Interviewer: The target is a YkuD domain-containing protein from Bradyrhizobium, possibly one domain of it: MRVTLGSTLFALAASGFLYMIPQEAPDPRIRQSFRLWQGHAYVVVVKYPIGKLKSARLYENGKALGPPNSDPQDISLKGSGLYKLYRQSDETTPILMFSTSDNTDPNTNGRKYRLE

The starting binder is a 119-residue nanobody: EVQLLESGGGEVQPGGSLRLSCAASGFTSNNYLMSWYRQAPGKQREWVSVIDSSGEADYAESVKGRFTISRDNAKNTLYLQMSSLRAEDTAVYYCAKLVVVGGNIYQYWGQGTLVTVKP

The predicted pose of the binder on its target:
Amino acid sequence: MRVTLGSTLFALAASGFLYMIPQEAPDPRIRQSFRLWQGHAYVVVVKYPIGKLKSARLYENGKALGPPNSDPQDISLKGSGLYKLYRQSDETTPILMFSTSDNTDPNTNGRKYRLE
Amino acid sequence: EVQLLESGGGEVQPGGSLRLSCAASGFTSNNYLMSWYRQAPGKQREWVSVIDSSGEADYAESVKGRFTISRDNAKNTLYLQMSSLRAEDTAVYYCAKLVVVGGNIYQYWGQGTLVTVKP
Repeated sequence: MRVTLGSTLFALAASGFLYMIPQEAPDPRIRQSFRLWQGHAYVVVVKYPIGKLKSARLYENGKALGPPNSDPQDISLKGSGLYKLYRQSDETTPILMFSTSDNTDPNTNGRKYRLE
Repeated sequence: EVQLLESGGGEVQPGGSLRLSCAASGFTSNNYLMSWYRQAPGKQREWVSVIDSSGEADYAESVKGRFTISRDNAKNTLYLQMSSLRAEDTAVYYCAKLVVVGGNIYQYWGQGTLVTVKP
């Protein structure tokens, strides 16, 4: 069978119909357990190249969150999808600090998070 | 046993300076995010600053330009240089450290050091 791409290949506008690929696979770069940091902000260990932290793009159920590289105070108090990655070591295991799009608990909201 | 111990608090006049230190001991693993928080009487504890293993730092808006966080990895010590102090900076200042163990994040706290800026 194969829905080569996914059962709902919705026709995005003219450009979006080229979106025939994606599966909603869990992102192996993000650990499952999110720890509440403060306010709306959660932290999690991720696997991501240290040299590309500033360009990382975070998605929630395929929808981009951001803006990236936000101050921790804004992530905590405003939330709404703001995020930043922090270097923790010379390896590819930085810490992602983020808020969900509607300030829900990412451990229980049933959503999939992906880094690119 | 892991321990964070703050020092350097005290009384200071408005416009003055202090340097806080946080000595970390008993931690045997990787580089970690380290932070300062403060709690004024009758208020919730609030985040002040964070520094990562590369030295990248972020600050709460209320202290930007006046406080500088730094770390000395050889001495396993975190610092907060506070300048242009104001009465609103009066608080107990806490050191905190995020540690990754088995893929999970834990946060450790110090006991705090009191900073009083006289009116």

Where do they meet?

Designer: Mostly along the target's strands. Binder L33, V50 and D52 lie against target Y86, while I105 in CDR3 covers target V43, V44, V45 and I95. CDR2 forms salt bridges with target K54 and K84, and framework residues Y37 and W47 meet target W37. Numbering is sequential along each chain, not by an antibody scheme. All structures and binding changes here are computed predictions rather than observations.

Interviewer: With that design as the template, what does L33V in CDR1 do?

Designer: The mutant is expected to bind about as well, so the template stays. The shorter valine leaves target Y86 and I95 for Q88, while binder L98 picks up I95, perhaps offsetting the loss.

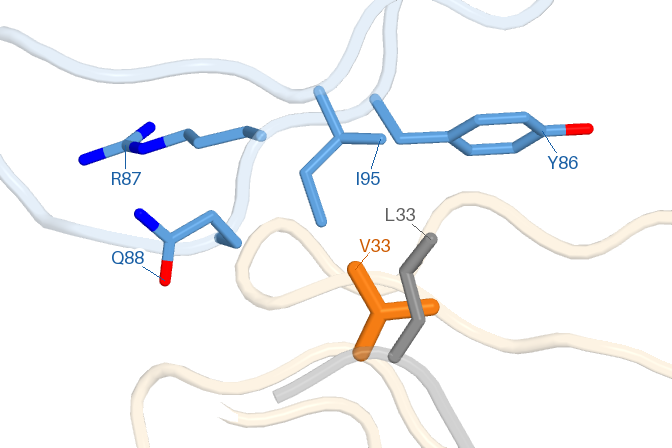
L33V with target Y86, R87, Q88 and I95, showing the old side chain in gray, the new in orange and the target in blue. The close-ups each come from a single predicted structure, whose polar contacts are dashed; only those that persist from model to model count as bonds in the text.

Interviewer: And V101R in CDR3?

Designer: Predicted binding is essentially unchanged, and the substitution is not kept. Neither side chain holds a steady contact with the target, which may be why the added charge matters little.

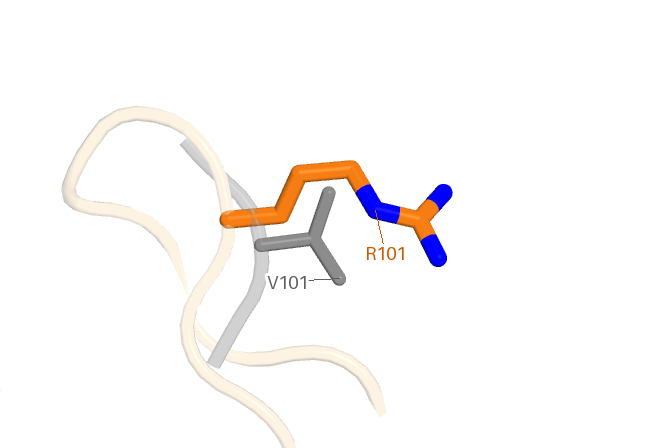
V101R, with no target residue close enough to draw.

Interviewer: What about E56Y in CDR2?

Designer: That is expected to be a much weaker binder. Glutamate pairs with both target K54 and K84, whereas neutral tyrosine offers only a hydrogen bond to K84. Losing the charge pairing is the likely cost, though contacts also shift elsewhere.

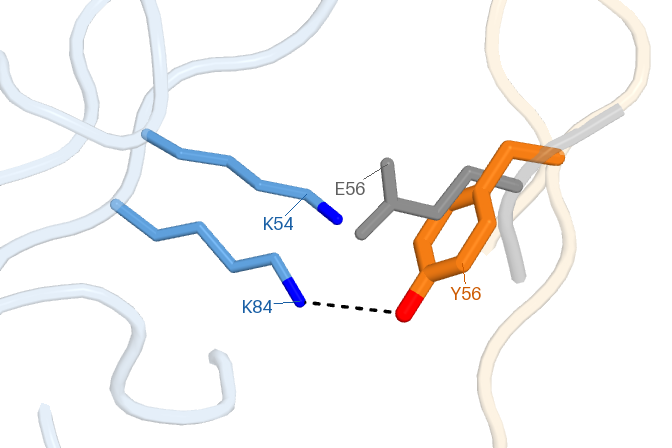
E56Y with target K54 and K84.

Interviewer: How does S53N compare?

Designer: It should bind much like the template, which remains in place. Asparagine keeps the backbone-to-backbone hydrogen bond with target R87. Serine's other hydrogen bonds go, but the new residue rests against target S89 as well as Q88, apparently an even trade.

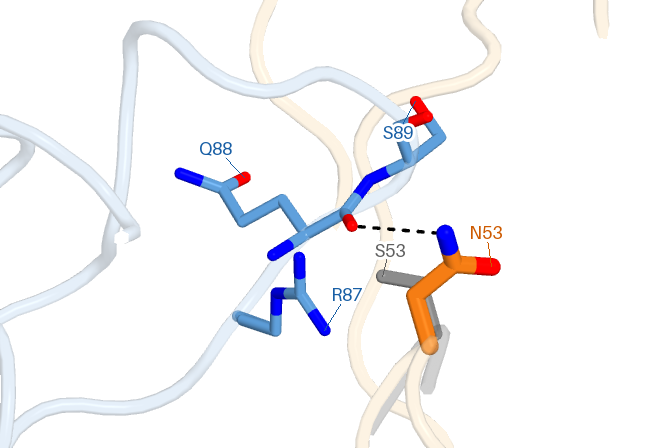
S53N beside target R87, Q88 and S89.

Interviewer: Suppose L33V comes with A57T.

Designer: A far weaker binder is expected, with no reliable placement on the target. Since L33V alone is neutral, A57T is implicated, by itself or in combination. Binder A57 has no steady target contact, so the contacts do not explain this.

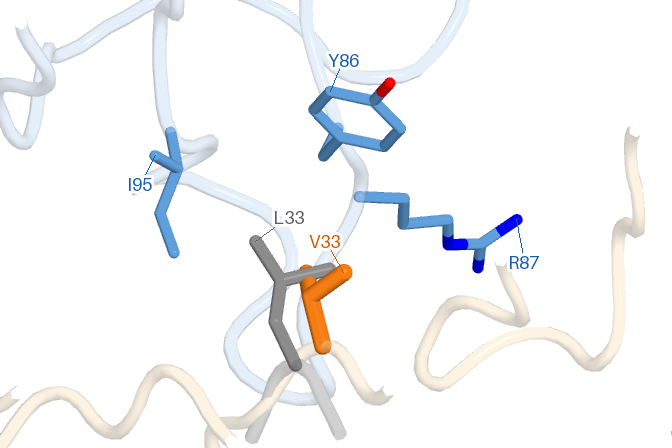
L33V with target Y86, R87 and I95.

Interviewer: What happens with S54R?

Designer: This mutant is expected to be a weaker binder. Serine sits against target R87, and arginine keeps that contact but brings two positive charges together. Repulsion probably outweighs the contacts gained nearby with target Q88 and S89.

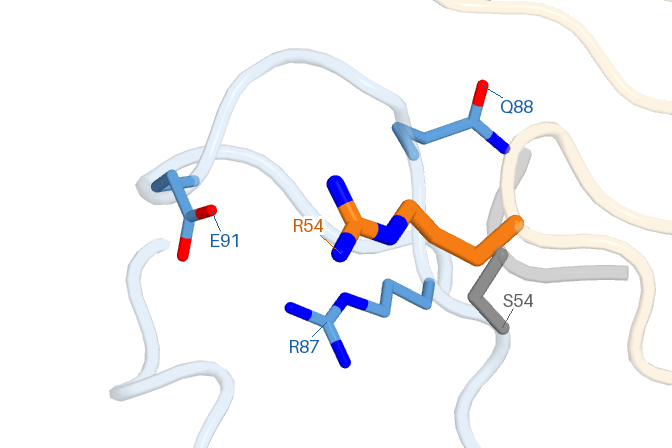
S54R near target R87, Q88 and E91.

Interviewer: And Y32G together with L33V?

Designer: It is expected to be a stronger binder and becomes the template. Tyrosine only grazes target Q88, whereas glycine makes a backbone-to-backbone hydrogen bond with it. Binder V33 also moves to Q88, and V100 gains target I95. Given the neutral result for L33V, glycine makes the difference, at least beside valine, perhaps by letting CDR1 settle closer.

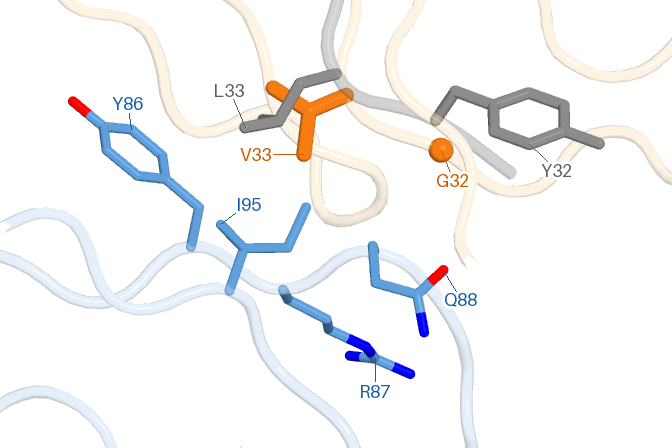
Y32G and L33V with target Y86, R87, Q88 and I95.

Interviewer: From there, what do G32L and I105F give?

Designer: The prediction is a much weaker binder, without a dependable bound structure. In the template, G32 bonds to target Q88 and I105 fits against the target's valines and I95. Either larger side chain might crowd its site, but their effects cannot be separated.

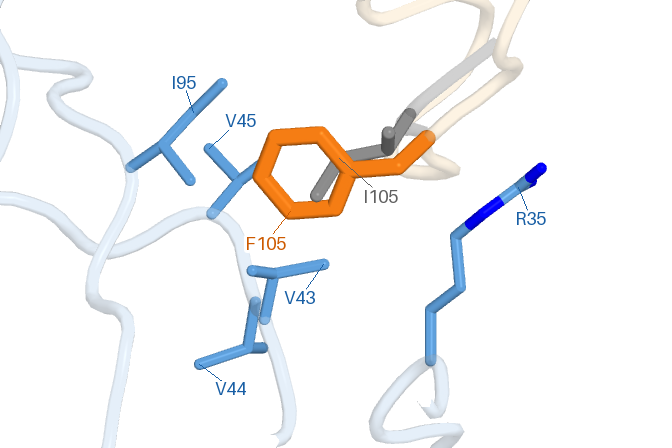
I105F, laid onto the template's pose, with target R35, V43, V44, V45 and I95.

Interviewer: What about G32Y with A57I?

Designer: That too is expected to be a far weaker binder. The restored tyrosine still hydrogen-bonds to target Q88 through its backbone, but the backbone-to-backbone pairing is gone, and binder V33 shifts from Q88 to Y86. Binder I57 makes no steady contact. Both mutants with a branched residue at 57 fare badly, hinting at an effect on CDR2's shape.

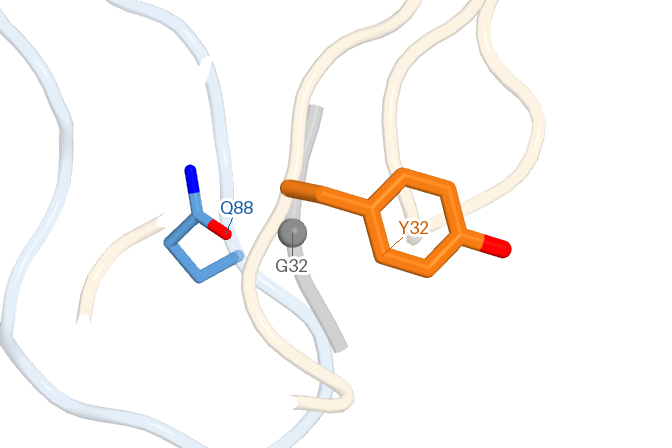
G32Y beside target Q88.

Interviewer: How does V100L in CDR3 fare?

Designer: It is expected to be a much weaker binder, and its position on the target becomes uncertain. Valine nestles among target V45, Q88 and I95. Leucine is also hydrophobic but longer and differently branched, so shape seems to matter here.

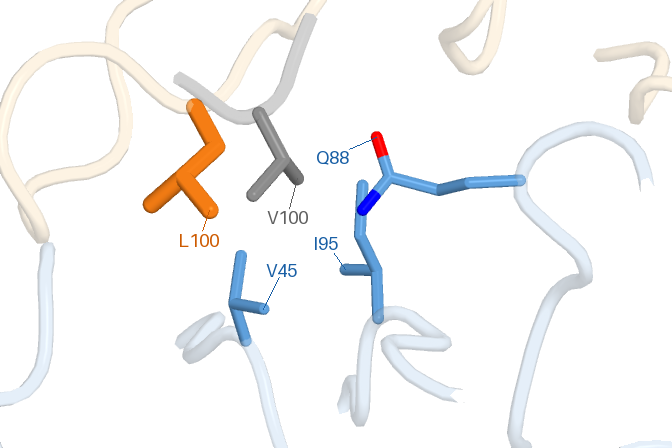
V100L with target V45, Q88 and I95.

Interviewer: And D52T plus S54T?

Designer: Binding is predicted to be far weaker, with no convincing arrangement of the complex. Binder D52 lies against target Y86 and R87 and hydrogen-bonds to the R87 backbone, while S54 only brushes R87. Branched threonines may disturb this turn, though either could be responsible.

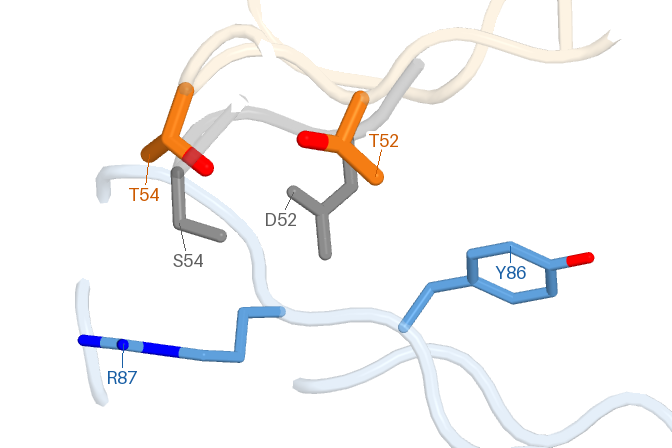
D52T and S54T with target Y86 and R87.

Interviewer: What comes of D58H with Q107W?

Designer: A much weaker binder is expected, and its contacts cannot be assigned reliably. In the template, D58 forms a salt bridge with target K84 and a hydrogen bond with Y86, while binder Q107 bonds to target R35. Bulky rings could disrupt either polar site.

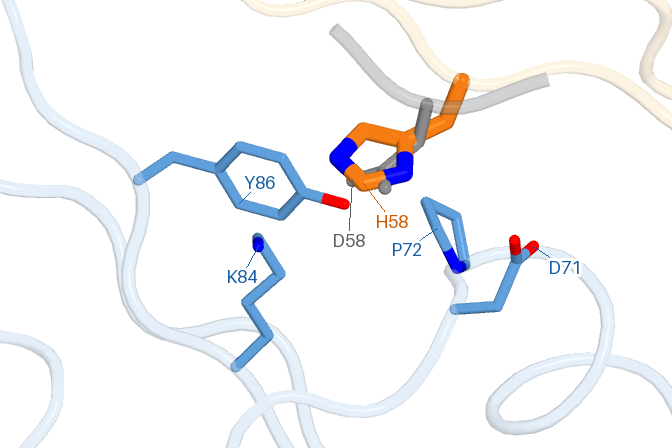
D58H with target D71, P72, K84 and Y86.

Interviewer: And D58E with I105R?

Designer: This pair is expected to make a far weaker binder, again with no settled placement. Glutamate keeps the charge that pairs with target K84 but adds length near the acidic D71. Arginine would put a charge on the hydrophobic patch that binder I105 covers. Either or both could hurt.

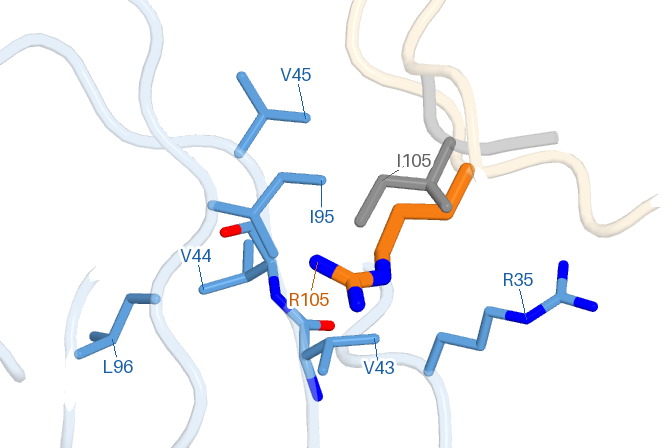
I105R, laid onto the template's pose, with target R35, V43, V44, V45, I95 and L96.

Interviewer: What if G32Y and D58H are combined?

Designer: The mutant is expected to be a much weaker binder, with no trustworthy bound structure. It replaces both the glycine bonded to target Q88 and the aspartate paired with target K84, so neither substitution can take the whole blame.

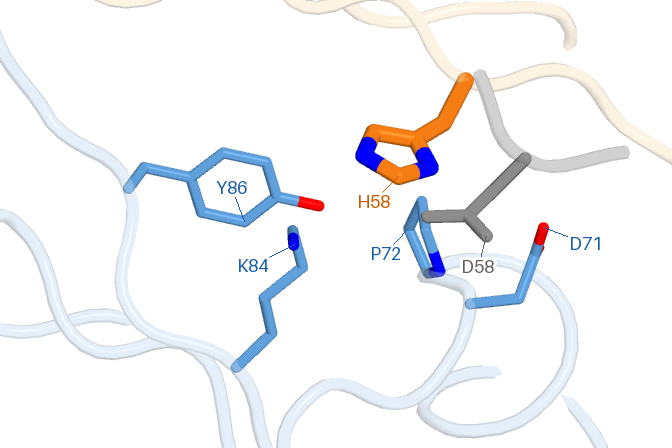
D58H shown against target D71, P72, K84 and Y86.

Interviewer: How about V99I with V101R?

Designer: A stronger binder is expected, and both substitutions enter the template. Binder V99 has no steady contact, and isoleucine just reaches target Q88, while R101 still has no partner. V101R alone is neutral in the starting design, but V99I never appears alone, so credit goes to the pair. So faint a contact hardly explains the gain.

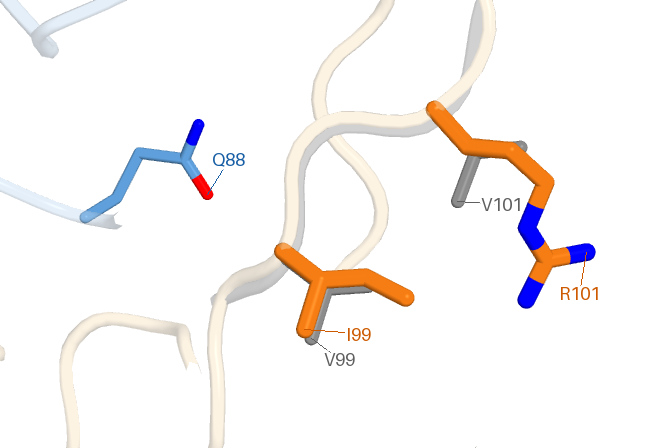
V99I and V101R with target Q88.

Interviewer: What does M34E in CDR1 do?

Designer: It is expected to be a stronger binder and is carried forward. Neither residue steadily touches the target, so the effect is presumably indirect. Binder V33 gains target Y86, and binder Y37 settles against target W37 and Q38. Meanwhile binder W47 leaves target W37, and D52 loses its Y86 contact and its hydrogen bond to R87. The nanobody may sit a little differently.

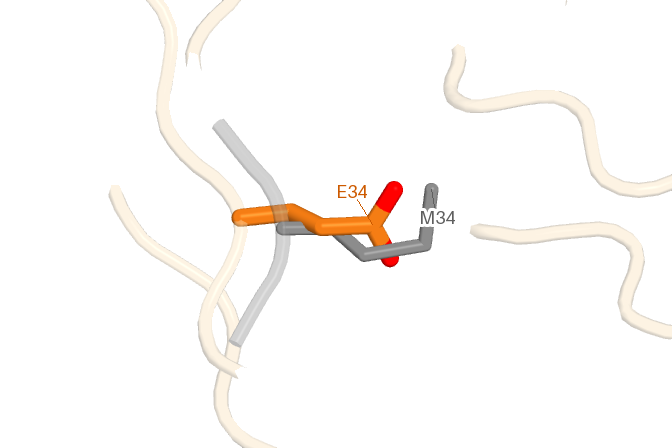
M34E, with no target residue near enough to show.

Interviewer: And G32I with D52N?

Designer: That is expected to be a far weaker binder, with no clear docking position, so the template stays. Isoleucine could restrict the backbone that bonds to target Q88, and asparagine removes a negative charge beside target R87. Their separate costs are unknown.

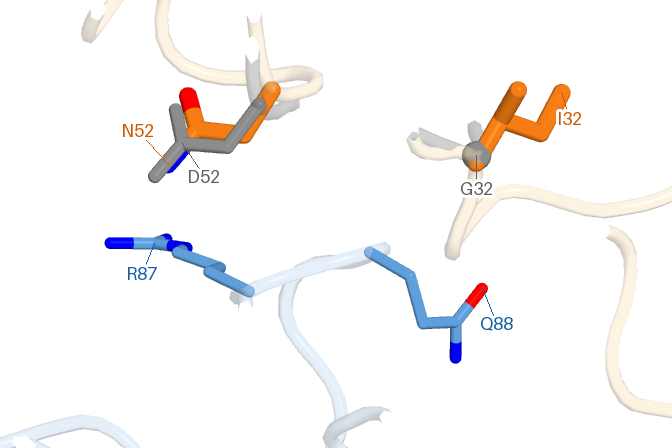
G32I and D52N, laid onto the template's pose, with target R87 and Q88.

Interviewer: Which design comes out best overall?

Designer: The one carrying Y32G, L33V, M34E, V99I and V101R, which is expected to be a much stronger binder than the start and has a confidently predicted interface.

Its sequence is: EVQLLESGGGEVQPGGSLRLSCAASGFTSNNGVESWYRQAPGKQREWVSVIDSSGEADYAESVKGRFTISRDNAKNTLYLQMSSLRAEDTAVYYCAKLIVRGGNIYQYWGQGTLVTVKP

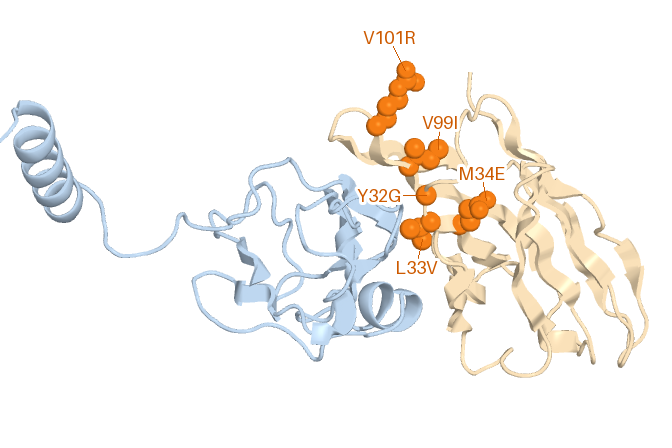
The whole final complex, with the target pale blue, the binder pale orange and side chains that differ from the start as orange spheres.

Interviewer: So what does this target want from a binder?

Designer: The predictions favor close backbone contact with the target loop from R87 to S89, supplied by binder G32 and S53, with the compact V33 against target Y86 and Q88. They favor aliphatic side chains at binder L98, V100 and I105 over the target's valines and I95, and framework aromatics Y37 and W109 against target W37 and Q38.

Acidic CDR2 residues appear to suit the target's basic ones, most clearly binder E56, which pairs with target K54. D52 and D58 look worth keeping, although they change only in double mutants and D58 is not among the final design's main contacts. Binder E34 and the I99 and R101 pair are also favored, despite little direct contact.

The predictions argue against trading the charge of binder E56 for a ring, placing arginine at 54 beside target R87, or lengthening V100. More tentatively, since the evidence comes from paired substitutions, they disfavor bulk at binder position 32, branching at 57, and an aromatic or charged side chain at 105.